# Fitting a nanobody to an XRE-family helix-turn-helix domain

How does a binder cover a surface where oily side chains lie beside polar rings and positive charges? It has to bury the former while leaving the latter a partner or access to water. This site, on an XRE-family DNA-binding transcriptional regulator from Alphaproteobacteria, poses that problem.

Target: MPRQKTVPKDIIRERRTKLHIRACEGELFLPDAVKEMRNAIAMTQVDFAYHFGLTRKQVIELENGRANPTLETLVKVCRPFGFKVGFVFPGKPPGW

Starting nanobody: EVQLVESGGGVVQPGGSLRLSCAASGFTGSVLGMYWYRQAAGIERELIASINSAGITRYVDSVKGRFTISRDNSENTMYLQMNSLRAEDTGLYYCAKLILIVDYDRPTTELRTYWGQGTLVTVSS

A model of the two together, with the target as the first chain:
Amino acid sequence: MPRQKTVPKDIIRERRTKLHIRACEGELFLPDAVKEMRNAIAMTQVDFAYHFGLTRKQVIELENGRANPTLETLVKVCRPFGFKVGFVFPGKPPGW
Amino acid sequence: EVQLVESGGGVVQPGGSLRLSCAASGFTGSVLGMYWYRQAAGIERELIASINSAGITRYVDSVKGRFTISRDNSENTMYLQMNSLRAEDTGLYYCAKLILIVDYDRPTTELRTYWGQGTLVTVSS
Repeated sequence: MPRQKTVPKDIIRERRTKLHIRACEGELFLPDAVKEMRNAIAMTQVDFAYHFGLTRKQVIELENGRANPTLETLVKVCRPFGFKVGFVFPGKPPGW
Repeated sequence: EVQLVESGGGVVQPGGSLRLSCAASGFTGSVLGMYWYRQAAGIERELIASINSAGITRYVDSVKGRFTISRDNSENTMYLQMNSLRAEDTGLYYCAKLILIVDYDRPTTELRTYWGQGTLVTVSS
């Protein structure tokens, strides 16, 4: 079951655009990031867990800020979006 | 372009077996899941089996223990082994793939479902 059927397409597109802007600006932060990513593809927590190879409990804990995830878990979540796990400066990096 | 082509449908007697195949080409994203649906005459299309990127399978109760979804290591072909077929299994069987498409030129992410054309399975004496 790939999507939440009740979410309008224009809202999903808006969520996708916002997600990508935040990712490009280095402002896509845990724990909120996981819920933003899931909502951008209009999946329930159960569907997201299934499709990303996680348990529902793992998804809930990631979204609530209670997870202590492995790097492997974070890569499972971000790789299908084309994202990578990395470090950012707070704010713009100087003259790189 | 993504193209899905089903094969392996046919006519079989009750208690018989069939193996359906779904070949994919033109892949350009992350496959999140692969599915088999069936549609009997006058009924909405029904999801009957799925397999995720980690190989975890799910089935509806009516086919559990009789049908097996699988895929090859390349993820280009998936299969549905159908055993102990019953008259109520008659219908048009579709494969589907859920793909997360990333467009790096317009950085955006789009979730798309791609469907095959369907292959007919008839279970009758």

Nothing here is measured: structures and binding effects alike come from a model. Numbering is sequential along each chain, with no antibody scheme.

Of the nanobody's binding loops, CDR1 starts against target H51, F52 and P80, CDR2 gathers around target Y50, and CDR3 stretches across target R16, H20, I41 and F81. Each variant mutates the template, the best nanobody so far, and is compared with it. Only an improvement replaces the template.

## L to W at position 32

What does a much larger side chain do in CDR1?

Prediction: Computed binding goes down. L32 nestles against target H51, F52 and P80, whereas the tryptophan variant cannot be placed reliably. Crowding is a plausible cause.

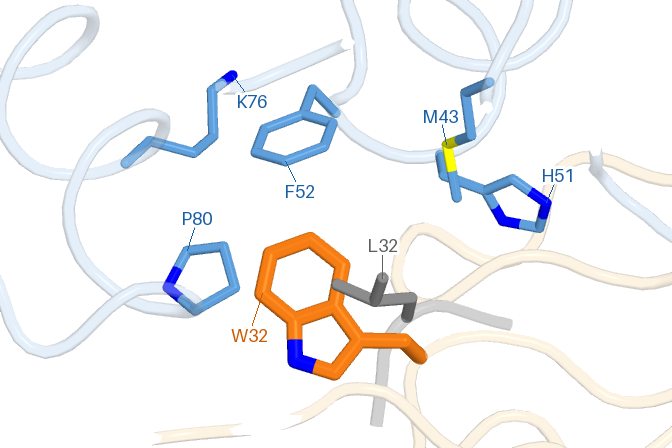
L to W at position 32 near target H51, F52 and P80, with the old side chain gray, the new orange and target residues blue. In every panel, a dashed line is a polar contact in that particular model; the description keeps to bonds found in a majority of the models.

## R to K at position 58

Does it matter which positive side chain CDR2 carries here?

Prediction: Computed binding is essentially unchanged. Both residues lie against target Y50, so arginine's guanidinium group seems dispensable.

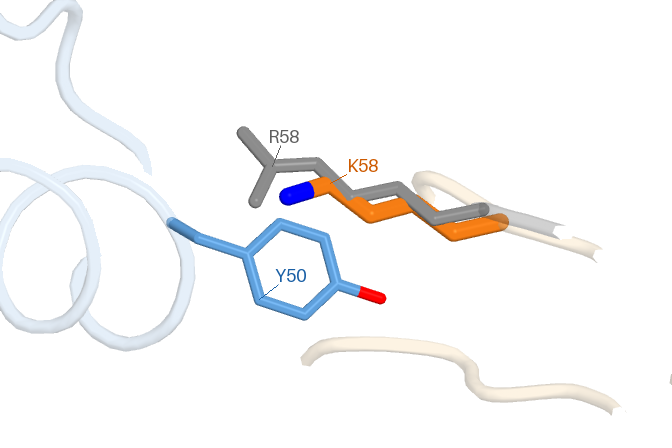
R to K at position 58, beside target Y50.

## R to I at position 58, T to K at position 113

What if CDR2 loses a charge and CDR3 gains one?

Prediction: Modelled binding holds steady. Isoleucine still meets target Y50, while position 113 goes from grazing target P2 to grazing target M1. Binder L111 also reaches target M43, without evident benefit.

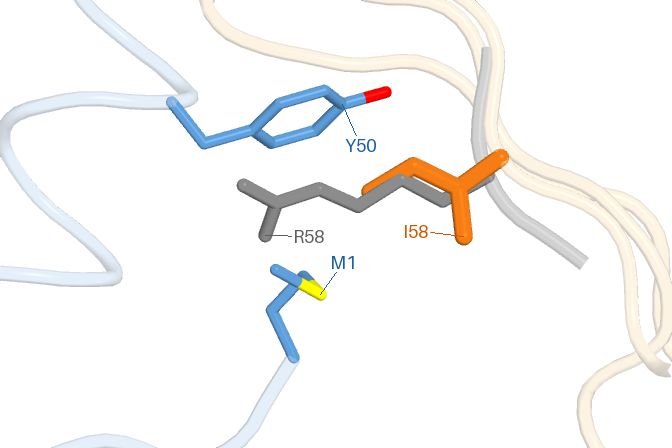
R to I at position 58, with target M1 and Y50.

## L to F at position 32

How does a ring smaller than tryptophan's fare in CDR1?

Prediction: The mutation is predicted to impair binding. No dependable pose emerges, but a flat, rigid ring may fit poorly where leucine meets target H51, F52 and P80.

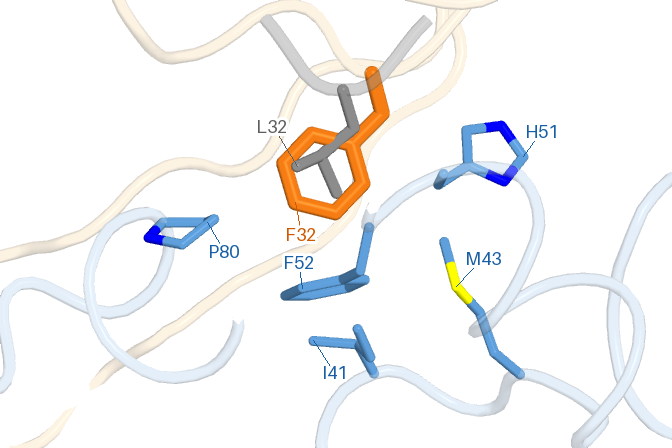
L to F at position 32, near target H51, F52 and P80.

## L to F at position 32, G to V at position 33

Does changing the neighbor alter that answer?

Prediction: Computed binding again falls below the template's. G33 only brushes target H51, and valine there does not rescue the phenylalanine variant. The pose is uncertain, as is valine's own effect.

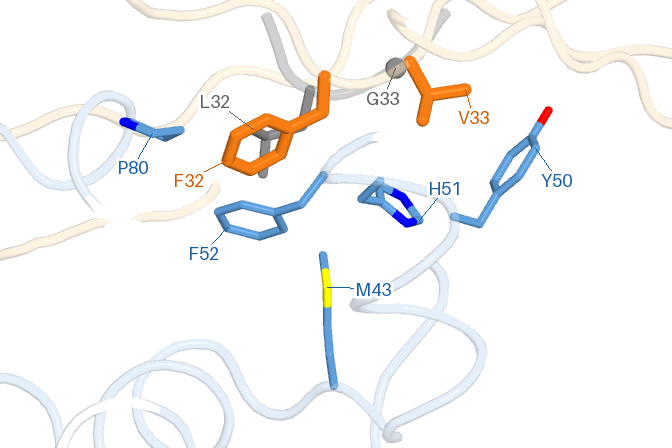
L to F at position 32 and G to V at position 33, near target H51 and F52.

## T to N at position 108, E to D at position 110

What comes of two modest polar changes in CDR3?

Prediction: Computed binding goes up, and this variant becomes the template. E110 hardly engages target R16, but the shorter D110 forms a salt bridge with it. N108 gives up threonine's faint contacts with target R16 and H20.

Elsewhere, binder S30 gains a hydrogen bond to target P80, binder I51 loses one to target Y50, and backbone bonding to target H20 passes from binder P107 to Y104 and R106. The charge pair is an attractive explanation, though neither mutation is tested alone.

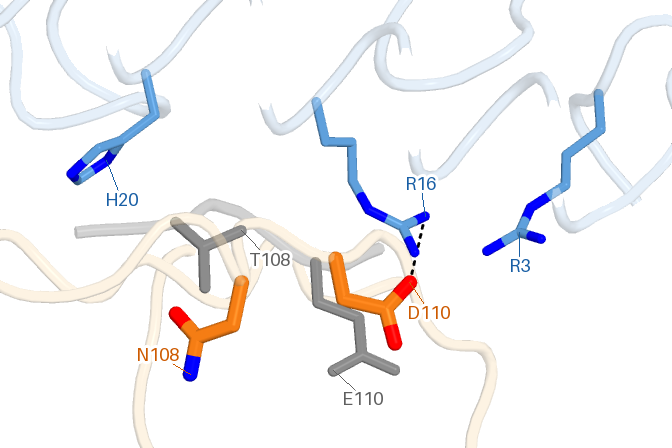
T to N at position 108 and E to D at position 110, with target R16 and H20.

## Y to T at position 35, L to V at position 100

What happens when side chains in CDR1 and CDR3 shrink?

Prediction: The pair is predicted to impair binding. T35 loses tyrosine's hydrogen bond to target H51, and CDR2 loses hydrogen bonds to target Y50. V100 keeps target P80 and F81 and adds I41. The lost bonds may outweigh the added packing, but either mutation could be responsible.

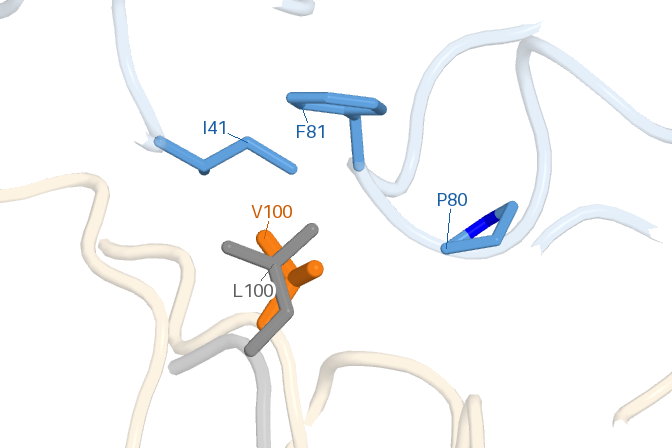
L to V at position 100, with target I41, P80 and F81.

## T to Q at position 57, Y to F at position 104

Suppose CDR2 gains an amide and a CDR3 ring loses its hydroxyl?

Prediction: Computed binding stays about level. Position 57 loses only a glancing contact with target Y50. F104 picks up target G82 and keeps the bond to target H20, which uses the binder's backbone and needs no hydroxyl.

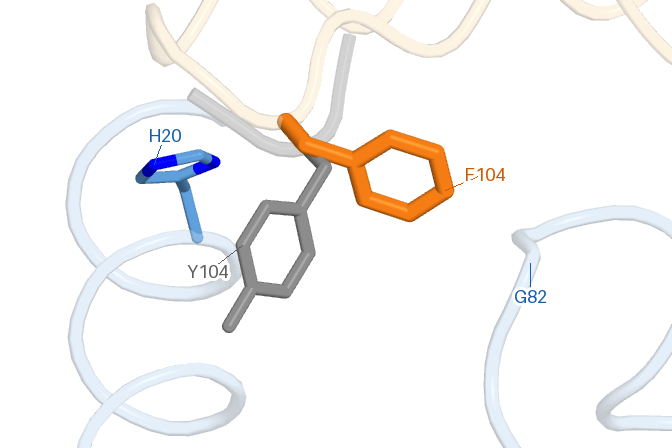
Y to F at position 104, with target H20 and G82.

## R to Y at position 106, L to D at position 111

How does a more negative CDR3 fare?

Prediction: There is no clear change in computed binding. D111 trades leucine's packing against target I41 and M43 for a salt bridge to target R16, while binder D110 loses its own. Position 106 also loses its backbone bond to target H20. The new charge pair apparently just replaces the old.

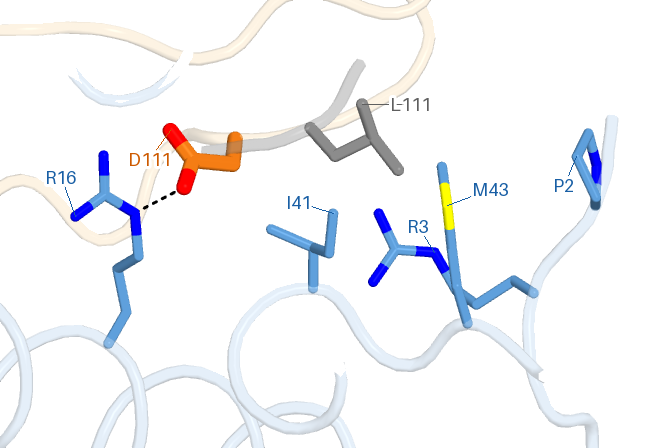
L to D at position 111, with target R16, I41 and M43.

## L to I at position 32, L to H at position 100

What if one leucine becomes its isomer and another a polar ring?

Prediction: Computed binding drops sharply. In the template, these CDR1 and CDR3 leucines together cover target H51, F52, P80 and F81; the variant has no trustworthy pose. Altered branching, the cost of burying histidine, or both could explain it.

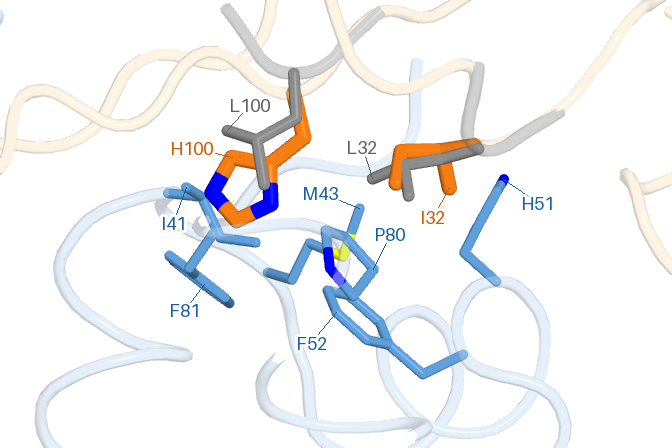
L to I at position 32 and L to H at position 100, laid onto the template's pose near target F52, P80 and F81.

## S to N at position 53, R to G at position 58

What follows from enlarging one CDR2 side chain and removing another?

Prediction: Modelled binding is about the same. N53, like serine, only skims target H51. Binder positions 58 and 56 both stop packing against target Y50, suggesting that those contacts contribute little.

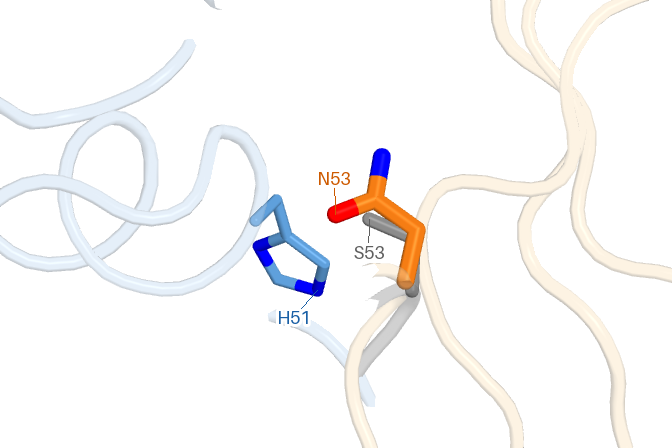
S to N at position 53, beside target H51.

## I to T at position 56, T to Y at position 109

How about a smaller residue in CDR2 and a larger one in CDR3?

Prediction: The pair is predicted to improve binding and is carried forward. Y109 keeps threonine's backbone bond to target R16, settles against target R16, L19, H20, F81 and F83, and hydrogen-bonds to that histidine. A ring with a polar tip seems well matched to this mixed surface. T56 keeps its backbone bond to target Y50 but loses the packing.

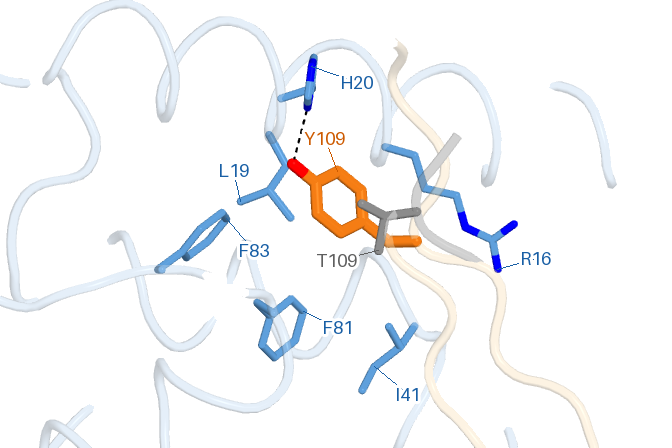
T to Y at position 109, among target R16, L19, H20, F81 and F83.

## L to P at position 32, L to I at position 111

What do proline in CDR1 and different branching in CDR3 bring?

Prediction: Computed binding is greatly reduced. P32 retains target F52 but loses H51 and P80; I111 retains target I41 but loses Q4 and M43. Binder S30 also leaves target P80. Proline may distort CDR1, although the two effects cannot be separated.

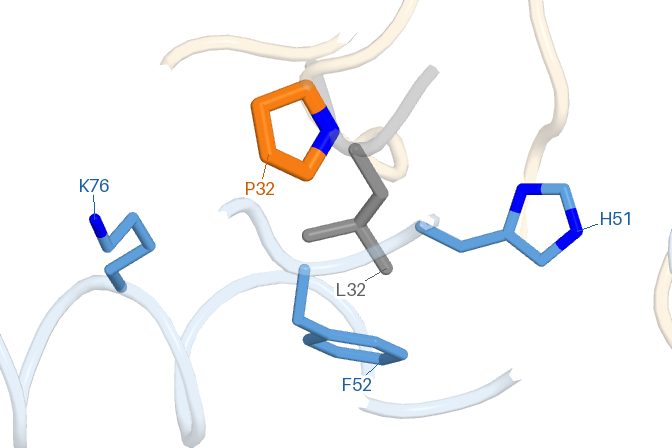
L to P at position 32 near target H51, F52 and K76, with the old binder laid onto the new pose.

## T to I at position 56, R to K at position 106

What if isoleucine returns to CDR2, alongside a conservative CDR3 swap?

Prediction: Modelled binding is effectively unchanged, so the template keeps T56. I56 regains packing against target Y50, while either residue at 106 scarcely meets target H20. This points to binder Y109 as the source of the earlier gain.

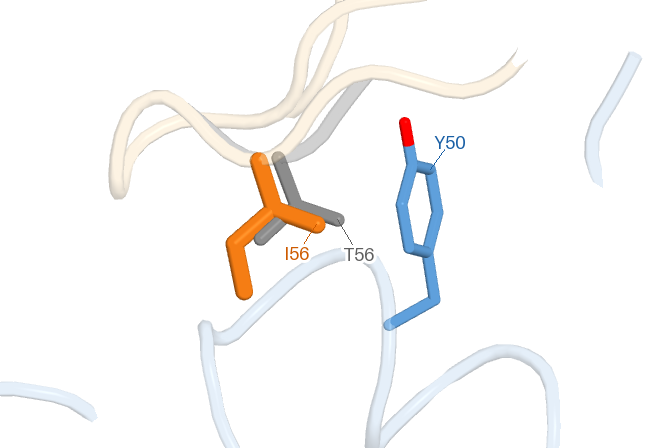
T to I at position 56, beside target Y50.

## R to K at position 58, on the current template

Does this CDR2 swap behave differently now that CDR3 has changed?

Prediction: Computed binding again stays level. Lysine rests against target Y50 just as arginine does, consistent with a tolerant position.

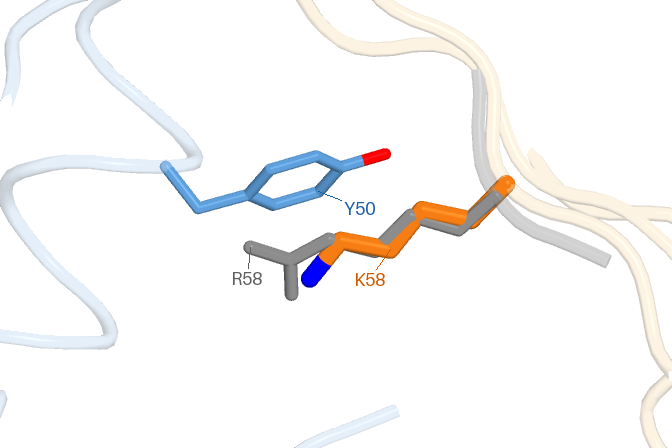
R to K at position 58, next to target Y50.

## P to F at position 107

What happens when a CDR3 proline gives way to an aromatic ring?

Prediction: Computed binding goes up, giving a new template. F107 keeps proline's contacts with target T17 and H20 and extends to I21. Binder Y104 now also leans on target H20 and C24. Broader coverage of this helix probably helps, even though binder S30 loses its hydrogen bond to target P80.

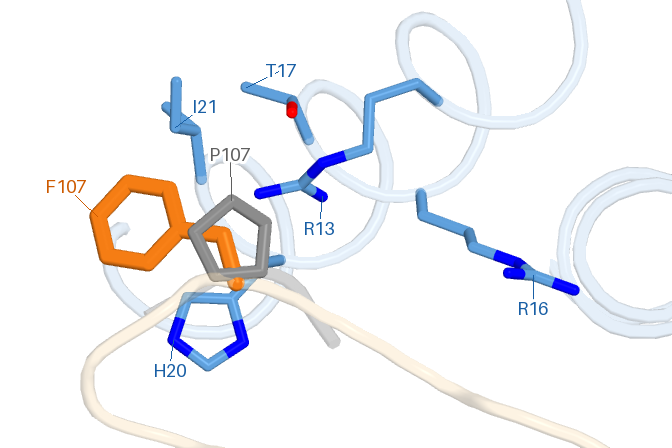
P to F at position 107, with target T17, H20 and I21.

## F to T at position 107

And a small polar residue in the same place?

Prediction: This mutation is predicted to impair binding. T107 touches only target H20, and binder Y104 loses its hold on target H20 and C24. Binder S30 regains its bond without making up the difference. The benefit of F107 therefore seems to come from its large nonpolar side chain, beyond simply removing proline.

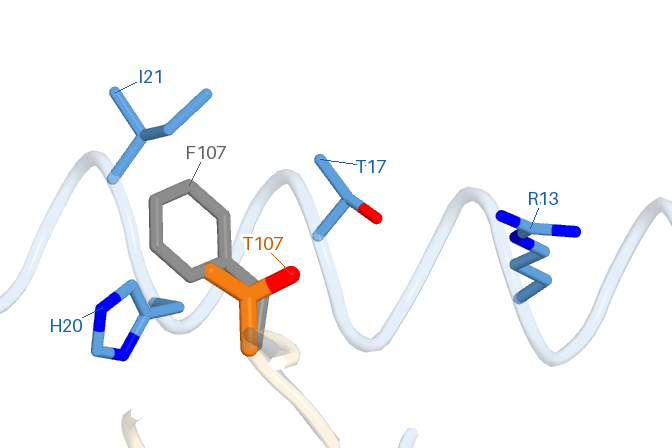
F to T at position 107, with target T17, H20 and I21.

## What does this target want from a binder?

The best design carries I to T at position 56, P to F at 107, T to N at 108, T to Y at 109 and E to D at 110. Its predicted binding is greatly improved over the start, with moderate confidence in the modelled interface.

Final nanobody: EVQLVESGGGVVQPGGSLRLSCAASGFTGSVLGMYWYRQAAGIERELIASINSAGTTRYVDSVKGRFTISRDNSENTMYLQMNSLRAEDTGLYYCAKLILIVDYDRFNYDLRTYWGQGTLVTVSS

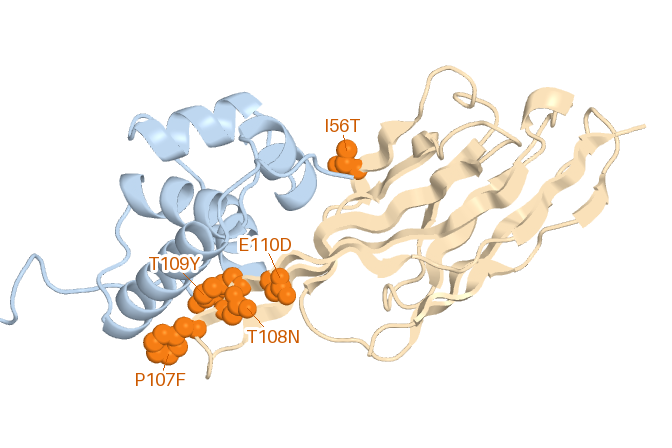
The final complex, with the target pale blue, the binder pale orange and the changed side chains as orange spheres.

The predictions favor a CDR3 that presents rings to the target helix around H20: phenylalanine at binder position 107 and tyrosine at 109. They also favor D110, introduced together with N108, as a partner for target R16. A second acid nearby brings no evident gain.

They favor keeping binder L32 against target H51, F52 and P80, since every variant that replaces it fares worse. Binder Y35 and L100 also look worth keeping, though that evidence comes from paired mutations. CDR2 holds target Y50 through hydrogen bonds and packing, yet tolerates the substitutions tried at 53, 56, 57 and 58.

The changes to avoid, on these predictions, are aromatic rings at binder position 32 and a small polar residue at 107, and more tentatively proline at 32 and histidine at 100.